# Shaping a minibinder to the surface of xanthine phosphoribosyltransferase

A methionine on a helix of bacterial xanthine phosphoribosyltransferase lies beneath two helices of a 69-residue minibinder, flanked by nonpolar side chains and a rim of charged ones. Every structure described here, and every verdict on whether a swap helps or harms binding, is computed rather than measured.

Target sequence: MSEAQGYSGKQYLSWQDITNLVSRLLGQLNPNDFDCILAVTRGGMIPACLVSEATDQRNILTAAVMFYTDVGETIKDPVFLQFPSDSLLYGKRILIVDDVWDSGKTAVAVRERVRLAGGHPQVAVLHYKPQKSQFPGDAPDYYAAETDAWIVYPWDPAQGWTALGQGVSQA

Starting binder: HESSSSGSSSSYSEDFRETMRAILRIDHELVVKAFLRLMEEQRRQGLLTEEMLEIMEEIKEKYERLRSS

A model of the two together, with the target as the first chain:
């Protein structure tokens, strides 16, 4: 409960929910509009893989961004732990995929880094949280749903993954 | 995102490796197949460590089991 402070509640998603959300996202996308998928680790990896399968887009790359707090600092800056070489992005239409736009910091950082590489980015997420976003006037280009809940995706360790691989463990 | 809840400071390889291990716990054929495509692209770009290549083999074996059952 205290982890969900500032949210309307906590919502645990099933794999069927993910299938439905990805279908909504795919209904907004034209596969001919992008040359490459850029999955944001970790939360964007499975959504990106599902979009890749559905669109037969085999050019799928990853980006890793961490936000850290220095000792004595209140400002969090992005650190790109891994990012594709500029040559893989240059001149390409890049679909950035993540699970959620909460604060928006990750999506904005990755989008700007793609632009710096000479790519043409668009952002797709499963959930958009406009009430949590720190970037007024900005939003993902595509989203399957709006929410103000804390979403726990079935690939999130907090869902209690088991050795039996059910992926759904919410009592 | 709750930025304070991500207090586990990890390198990219640690985050990716943890996700690869998590895939081993998922019994969903399409998800595992799709993730192997991502891993193959990373391998072609020389982005996988020896440990990750070993995990990739485990995921391939898991996929074969899911496909044949």
């Amino acid at each position: 409960m205290s982890e969900a402070q500032g949210y309307s509640g906590k919502q645990y998603l099933s794999w069927q929910d993910i299938t439905n959300l990805v279908s909504r996202l795919l209904g907004q996308l034209n596969p001919n509009d992008f040359d490459c998928i850029l999955a944001v680790t970790r939360g964007g990896m499975i959504p990106a893989c599902l979009v890749s399968e559905a669109t037969d887009q085999r050019n799928i790359l990853t980006a890793a961004v961490m936000f850290y707090t220095d000792v004595g600092e209140t400002i969090k800056d992005p650190v790109f732990l891994q990012f594709p070489s500029d040559s893989l992005l240059y001149g390409k239409r890049i679909l950035i995929v993540d699970d959620v736009w909460d604060s928006g910091k990750t999506a904005v950082a990755v989008r700007e880094r793609v632009r710096l590489a000479g790519g043409h980015p668009q952002v797709a997420v499963l959930h958009y949280k406009p009430q949590k976003s720190q970037f007024p006037g900005d939003a993902p280009d595509y989203y399957a749903a709006e929410t103000d809940a804390w979403i726990v995706y079935p690939w999130d360790p907090a869902q209690g993954w088991t050795a039996l691989g059910q992926g759904v463990s919410q009592a | 995102h709750e930025s304070s809840s991500s207090g586990s400071s990890s390198s990219y390889s640690e985050d990716f490796r943890e996700t690869m291990r998590a895939i081993l716990r998922i019994d969903h054929e399409l998800v595992v197949k799709a993730f192997l495509r991502l891993m193959e692209e990373q391998r072609r770009q020389g982005l996988l460590t020896e440990e990750m290549l070993e995990i990739m083999e485990e995921i391939k074996e898991k996929y074969e089991r899911l496909r044949s059952s």

Each trial modifies the incumbent, the best design so far, and is compared with it.

## The amino-terminal tail and the second helix

Trial 1 swaps histidine 1 to aspartate and glutamate 2 to tyrosine in the binder's tail, where neither residue holds a steady contact. Predicted engagement of the target persists about unchanged, and the incumbent stays. The variant has no reliable pose from which to read contacts.

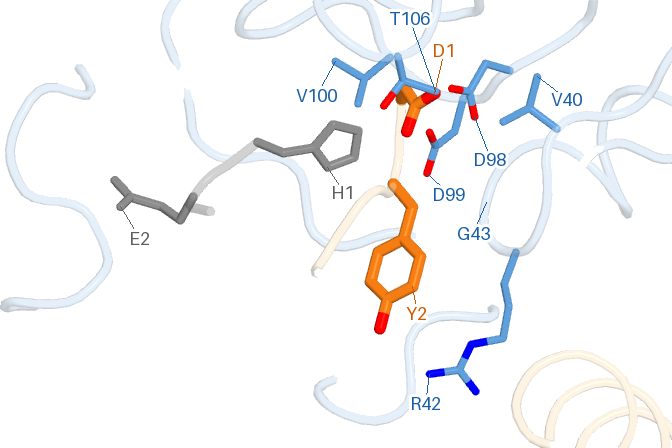
Histidine 1 to aspartate and glutamate 2 to tyrosine, overlaid on the earlier pose near target Arg42, Asp99 and Thr106, with old side chains gray, new ones orange and target residues blue. In every panel, a dashed line is a polar contact in that particular model; the text follows the consensus of the predictions, so the two can differ.

Trial 2 swaps alanine 34 to lysine and phenylalanine 35 to tyrosine in the second helix. The alanine rests against target Cys49 and Glu53, the phenylalanine against target Met45. Under these swaps, predicted affinity goes down, and both are dropped. The pose is uncertain, but either may place polar atoms against a largely nonpolar surface.

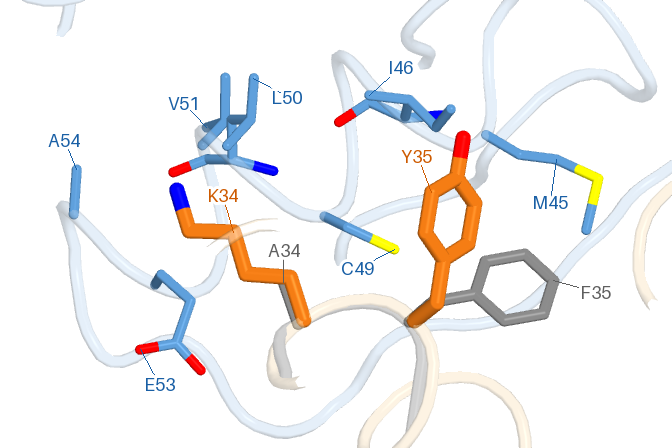
Alanine 34 to lysine and phenylalanine 35 to tyrosine, overlaid on the earlier pose beside target Met45, Cys49 and Glu53.

Trial 3 swaps arginine 25 to lysine, at a first-helix position lying against target Trp161. If the binder takes on this swap, its engagement will likely be preserved, so the incumbent stands. The pose shifts and binder Lys33 gains a salt bridge to target Glu53. Lysine still meets the tryptophan, presumably because it offers a similarly long, positively charged side chain.

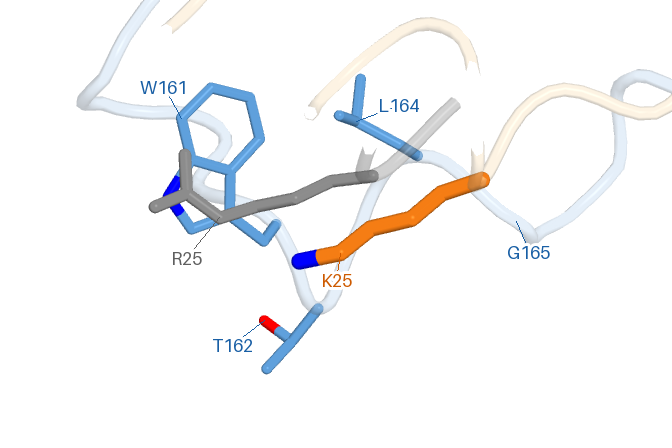
Arginine 25 to lysine beside target Trp161.

Trial 4 swaps alanine 34 to lysine alone, at its seat on target Cys49 and Glu53. Judged against the incumbent, it confers diminished predicted binding and is discarded. This swap therefore does harm without the tyrosine of trial 2. No dependable pose emerges, but lack of room may outweigh any attraction between lysine and the glutamate.

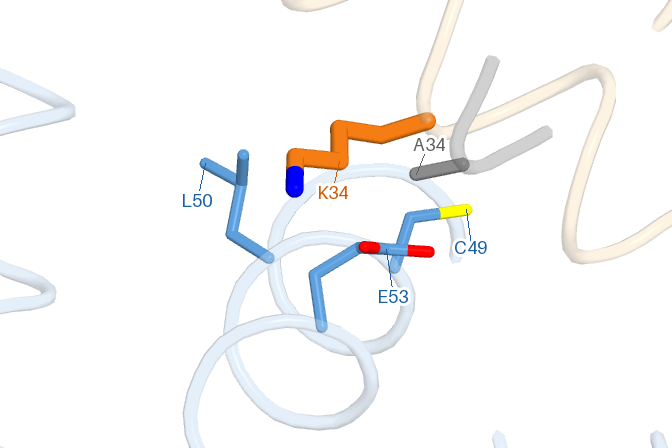
Alanine 34 to lysine beside target Cys49, Leu50 and Glu53.

Trial 5 swaps arginine 25 to asparagine, alanine 34 to isoleucine and glutamine 45 to methionine. The arginine lies on target Trp161, the alanine on target Cys49 and Glu53, and the glutamine grazes target Leu61 and Leu88. The modelled interface is plausibly less stable, and the swaps are dropped. Crowding at position 34 would again fit, although three swaps and an unresolved pose leave the cause open.

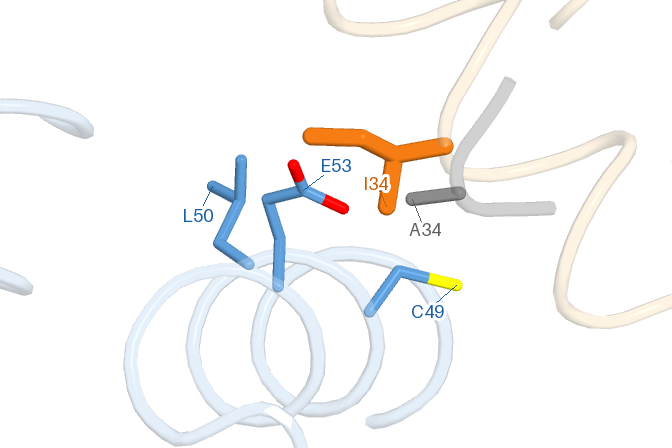
Alanine 34 to isoleucine beside target Cys49, Leu50 and Glu53.

Trial 6 swaps leucine 47 to glutamine in a binder loop that only brushes target Gln82. Engagement is predicted to persist much as before, and the incumbent remains. The variant cannot be placed with confidence, but so marginal a contact probably leaves little to lose.

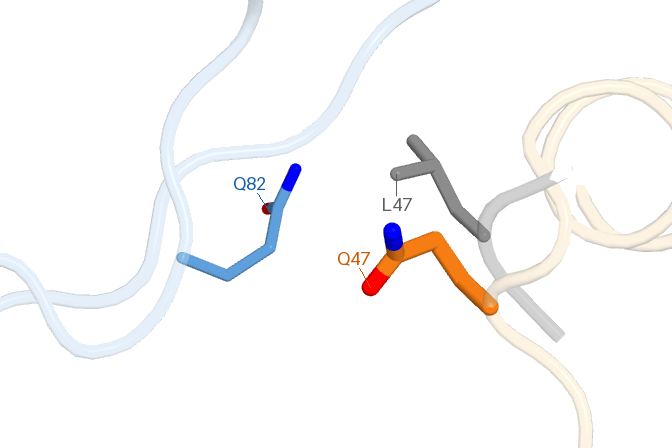
Leucine 47 to glutamine near target Gln82.

Trial 7 swaps glutamate 2 to asparagine, at a tail position with no lasting contact. Under this swap, computed affinity holds steady, and it is not retained. The asparagine finds no partner either, which may explain the indifference, although the pose shifts and binder Phe35 reaches target Cys49.

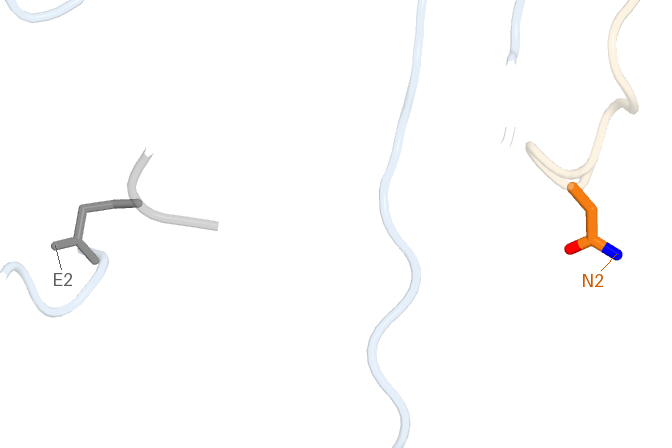
Glutamate 2 to asparagine, with the old binder overlaid on the new pose and no target residue close enough to draw.

## The tail and the first helix

Trial 8 swaps histidine 1 to glutamine, phenylalanine 16 to leucine and glutamate 41 to glutamine. The histidine is unattached, the phenylalanine covers target Met45, and the glutamate leans on target Ile60. With these swaps, engagement will likely be greatly enhanced, and the variant becomes the incumbent.

In the shifted pose, binder Gln1 settles against target Asp102, Trp150 and Ile151. It hydrogen-bonds to target Lys129 and the Ile151 backbone, and through its own backbone to Asp102. Binder Glu2 now hydrogen-bonds to target Ser103 and the Gly104 backbone. Binder Leu16 still covers the methionine, while binder Gln41 only skims target Arg58 and Ile60. Anchoring of the tail by an amide that both donates and accepts hydrogen bonds is an attractive explanation, but no swap is isolated.

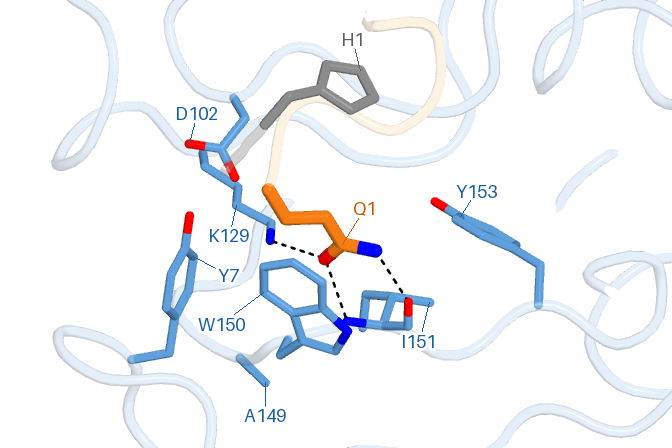
Histidine 1 to glutamine among target Asp102, Lys129, Trp150 and Ile151.

Trial 9 swaps alanine 22 to threonine, at a first-helix position that has no steady contact in the current pose. Judged against the incumbent, it confers improved predicted binding and is carried forward. The threonine reaches target Trp155, probably because its branched side chain spans a gap that alanine leaves beside the ring.

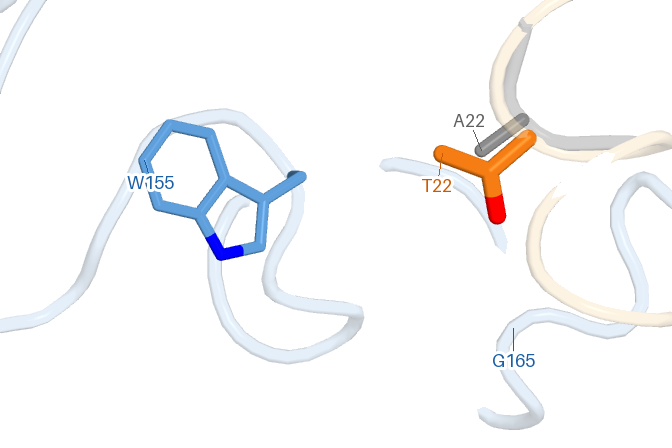
Alanine 22 to threonine beside target Trp155.

Trial 10 swaps glutamine 1 to asparagine and tyrosine 12 to phenylalanine. The glutamine holds the network around target Asp102 and Lys129; the tyrosine lies against target Thr41, Ala64 and Gln82 and hydrogen-bonds to target Thr62. The modelled interface is plausibly less stable, so neither swap is kept. The shorter asparagine retains only packing on target Trp150, and phenylalanine, lacking a hydroxyl, loses the bond to Thr62. Either loss could be responsible, even though binder Gln42 picks up a bond to that threonine.

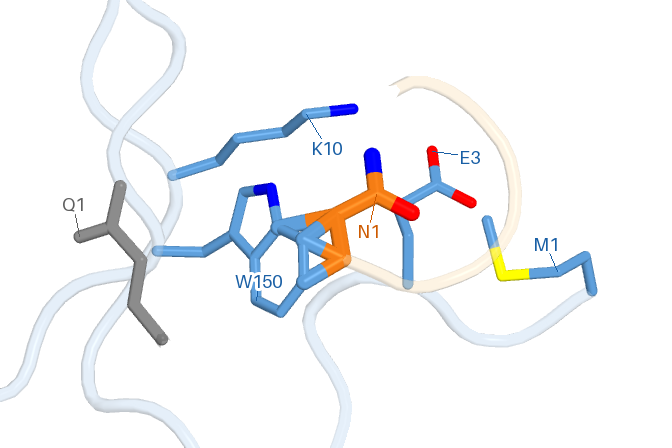
Glutamine 1 to asparagine near target Trp150, with the old binder overlaid on the new pose.

Trial 11 swaps serine 5 to glycine, glutamate 18 to aspartate and serine 68 to alanine. Binder Ser5 grazes target Val65, Glu18 forms a salt bridge with target Arg42, and Ser68, in the third helix, has no steady contact. Predicted engagement persists essentially unchanged, leaving the incumbent in place. The glycine makes backbone hydrogen bonds with target Val65 and Phe67, the shorter aspartate scarcely reaches the arginine, and the alanine stays free. A gain and a loss may cancel.

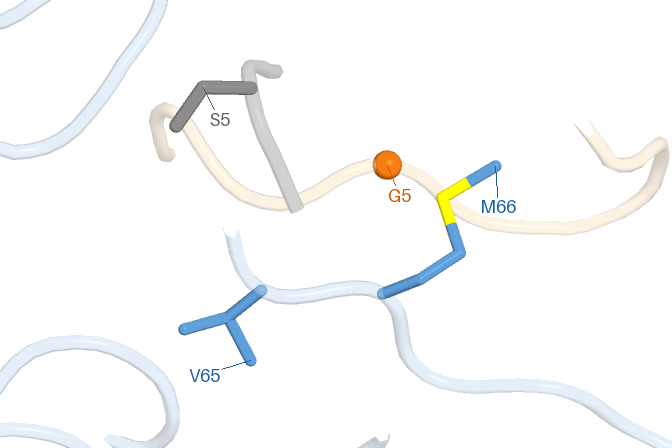
Serine 5 to glycine near target Val65 and Met66, with the old binder overlaid on the new pose.

Trial 12 swaps aspartate 15 to glutamine, replacing a first-helix residue that packs against target Arg42 and forms a salt bridge with it. Under this swap, predicted affinity goes up, and it joins the incumbent. Glutamine gives up the charge pair but still lies against the arginine and adds a hydrogen bond to target Thr41. A longer, neutral side chain may fit better here, particularly as binder Glu18 already offers the arginine an acid.

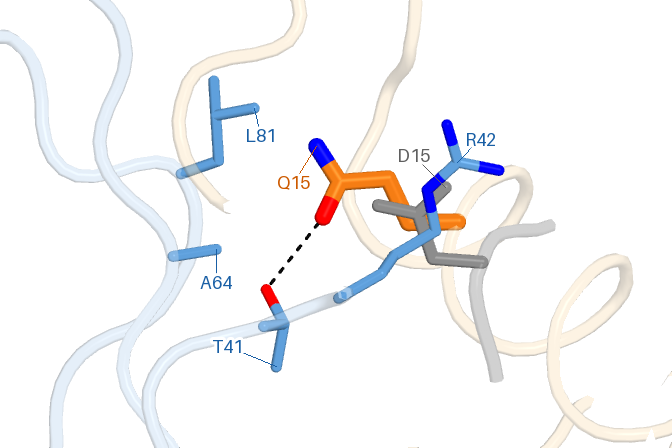
Aspartate 15 to glutamine beside target Thr41 and Arg42.

## The loops and the helical faces

Trial 13 swaps serine 4 to glutamine, aspartate 27 to methionine and phenylalanine 35 to tryptophan. The serine hydrogen-bonds to target Asp98 and Thr106, the aspartate sits in a loop without a steady partner, and the phenylalanine rests on target Cys49. If the binder takes on these swaps, its engagement will likely be severely impaired, and they are rejected. No trustworthy pose results. Larger residues at positions 4 and 35 might disrupt close fits, but the blame cannot be apportioned.

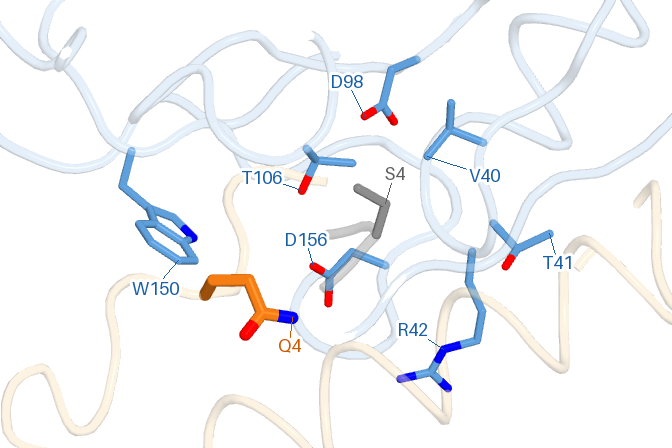
Serine 4 to glutamine, overlaid on the earlier pose near target Asp98 and Thr106.

Trial 14 swaps glutamate 61 to alanine, at a third-helix position with no stable target contact. Judged against the incumbent, it confers no appreciable change in predicted binding and is set aside. The alanine is equally detached, consistent with a position outside the interface.

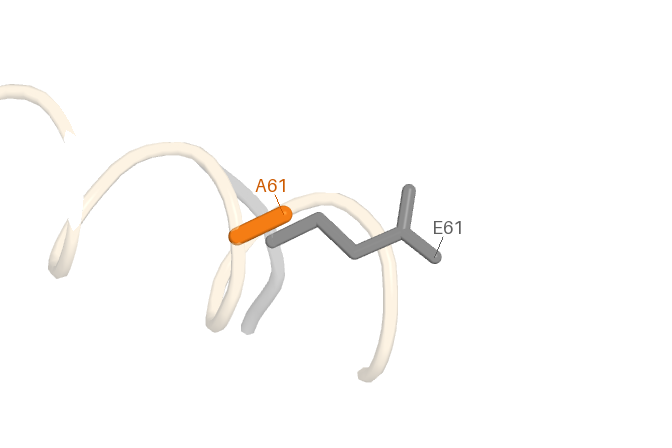
Glutamate 61 to alanine, with no target residue close enough to draw.

Trial 15 swaps isoleucine 26 to valine, in the loop after the first helix, and valine 31 to isoleucine, in the second helix. The old isoleucine touches target Trp15 and Trp155, the old valine target Trp15, Ile46 and Leu50. The modelled interface is plausibly more stable, and both swaps are adopted. Binder Val26 keeps only Trp15, while binder Ile31 meets target Trp15, Thr19 and Leu50. Elsewhere, binder Thr19 reaches target Ile46, and binder Gly7 forms a backbone hydrogen bond with target Phe67. Moving one carbon's worth of bulk may improve the nonpolar fit, although neither swap is tested alone.

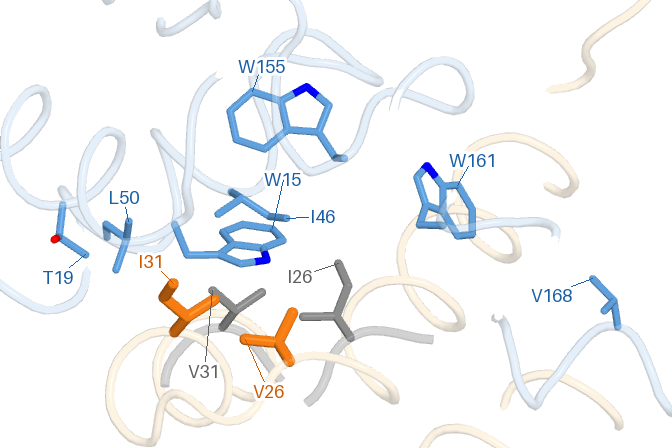
Isoleucine 26 to valine and valine 31 to isoleucine around target Trp15, Thr19, Leu50 and Trp155.

Trial 16 swaps leucine 38 to methionine and glutamine 42 to leucine in the second helix. The old leucine contacts target Met45, Cys49, Ile60 and Thr62, while the glutamine hardly reaches Thr62. Predicted engagement intensifies, and the variant becomes the incumbent. Binder Met38 trades Thr62 for target Ala48, binder Leu42 packs against the threonine, and binder Gln45 hydrogen-bonds to the backbone of target Ile60, although the tail's bond to target Phe67 is lost. The flexible methionine and the leucine probably fill the space between the target's helix and strand better as a pair.

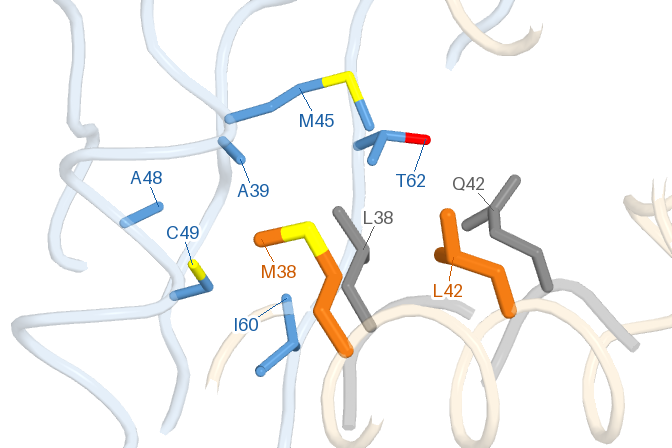
Leucine 38 to methionine and glutamine 42 to leucine against target Met45, Ala48, Cys49, Ile60 and Thr62.

## What the site asks of a binder

The best design combines the swaps of trials 8, 9, 12, 15 and 16. It has a confidently modelled interface and is predicted to bind far better than the starting design.

Final binder: QESSSSGSSSSYSEQLRETMRTILRVDHELIVKAFLRMMEQLRRQGLLTEEMLEIMEEIKEKYERLRSS

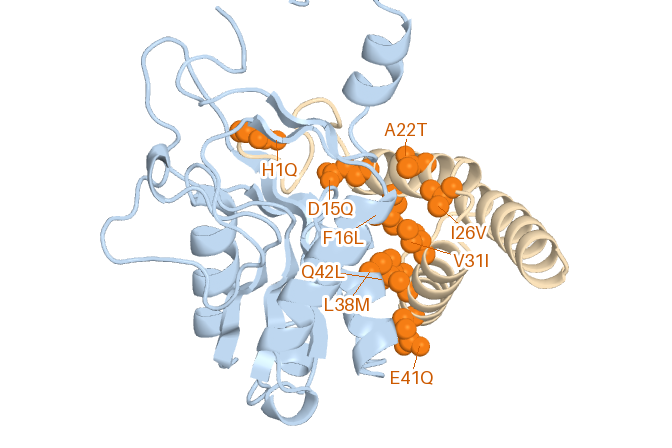
The final complex, with the target pale blue, the binder pale orange and side chains that differ from the start as orange spheres.

The predictions favor closely fitted nonpolar packing at the centre. Binder Leu16, Ile23, Phe35 and Met38 cover target Met45, Ile46 and Cys49, with Leu42 extending the patch to target Thr62. Compact, branched residues at binder positions 22, 26 and 31 suit target Trp15 and its surroundings, and position 34 appears to need something as small as alanine.

Around that centre, they favor polar groups of suitable reach: glutamine at binder position 1 for target Asp102, Lys129 and Ile151, serine at 4 for target Thr106, tyrosine at 12 for target Thr62, and glutamine rather than aspartate at 15 for target Thr41 and Arg42. Salt bridges join binder Glu18 to target Arg42, and binder Lys33 and Arg37 to target Glu53, though their individual value is not established.

The clearest thing to avoid is lysine at position 34. On the weaker evidence of combined swaps, the predictions also disfavor enlarging positions 4, 34 or 35, shortening Gln1 and removing the hydroxyl of Tyr12.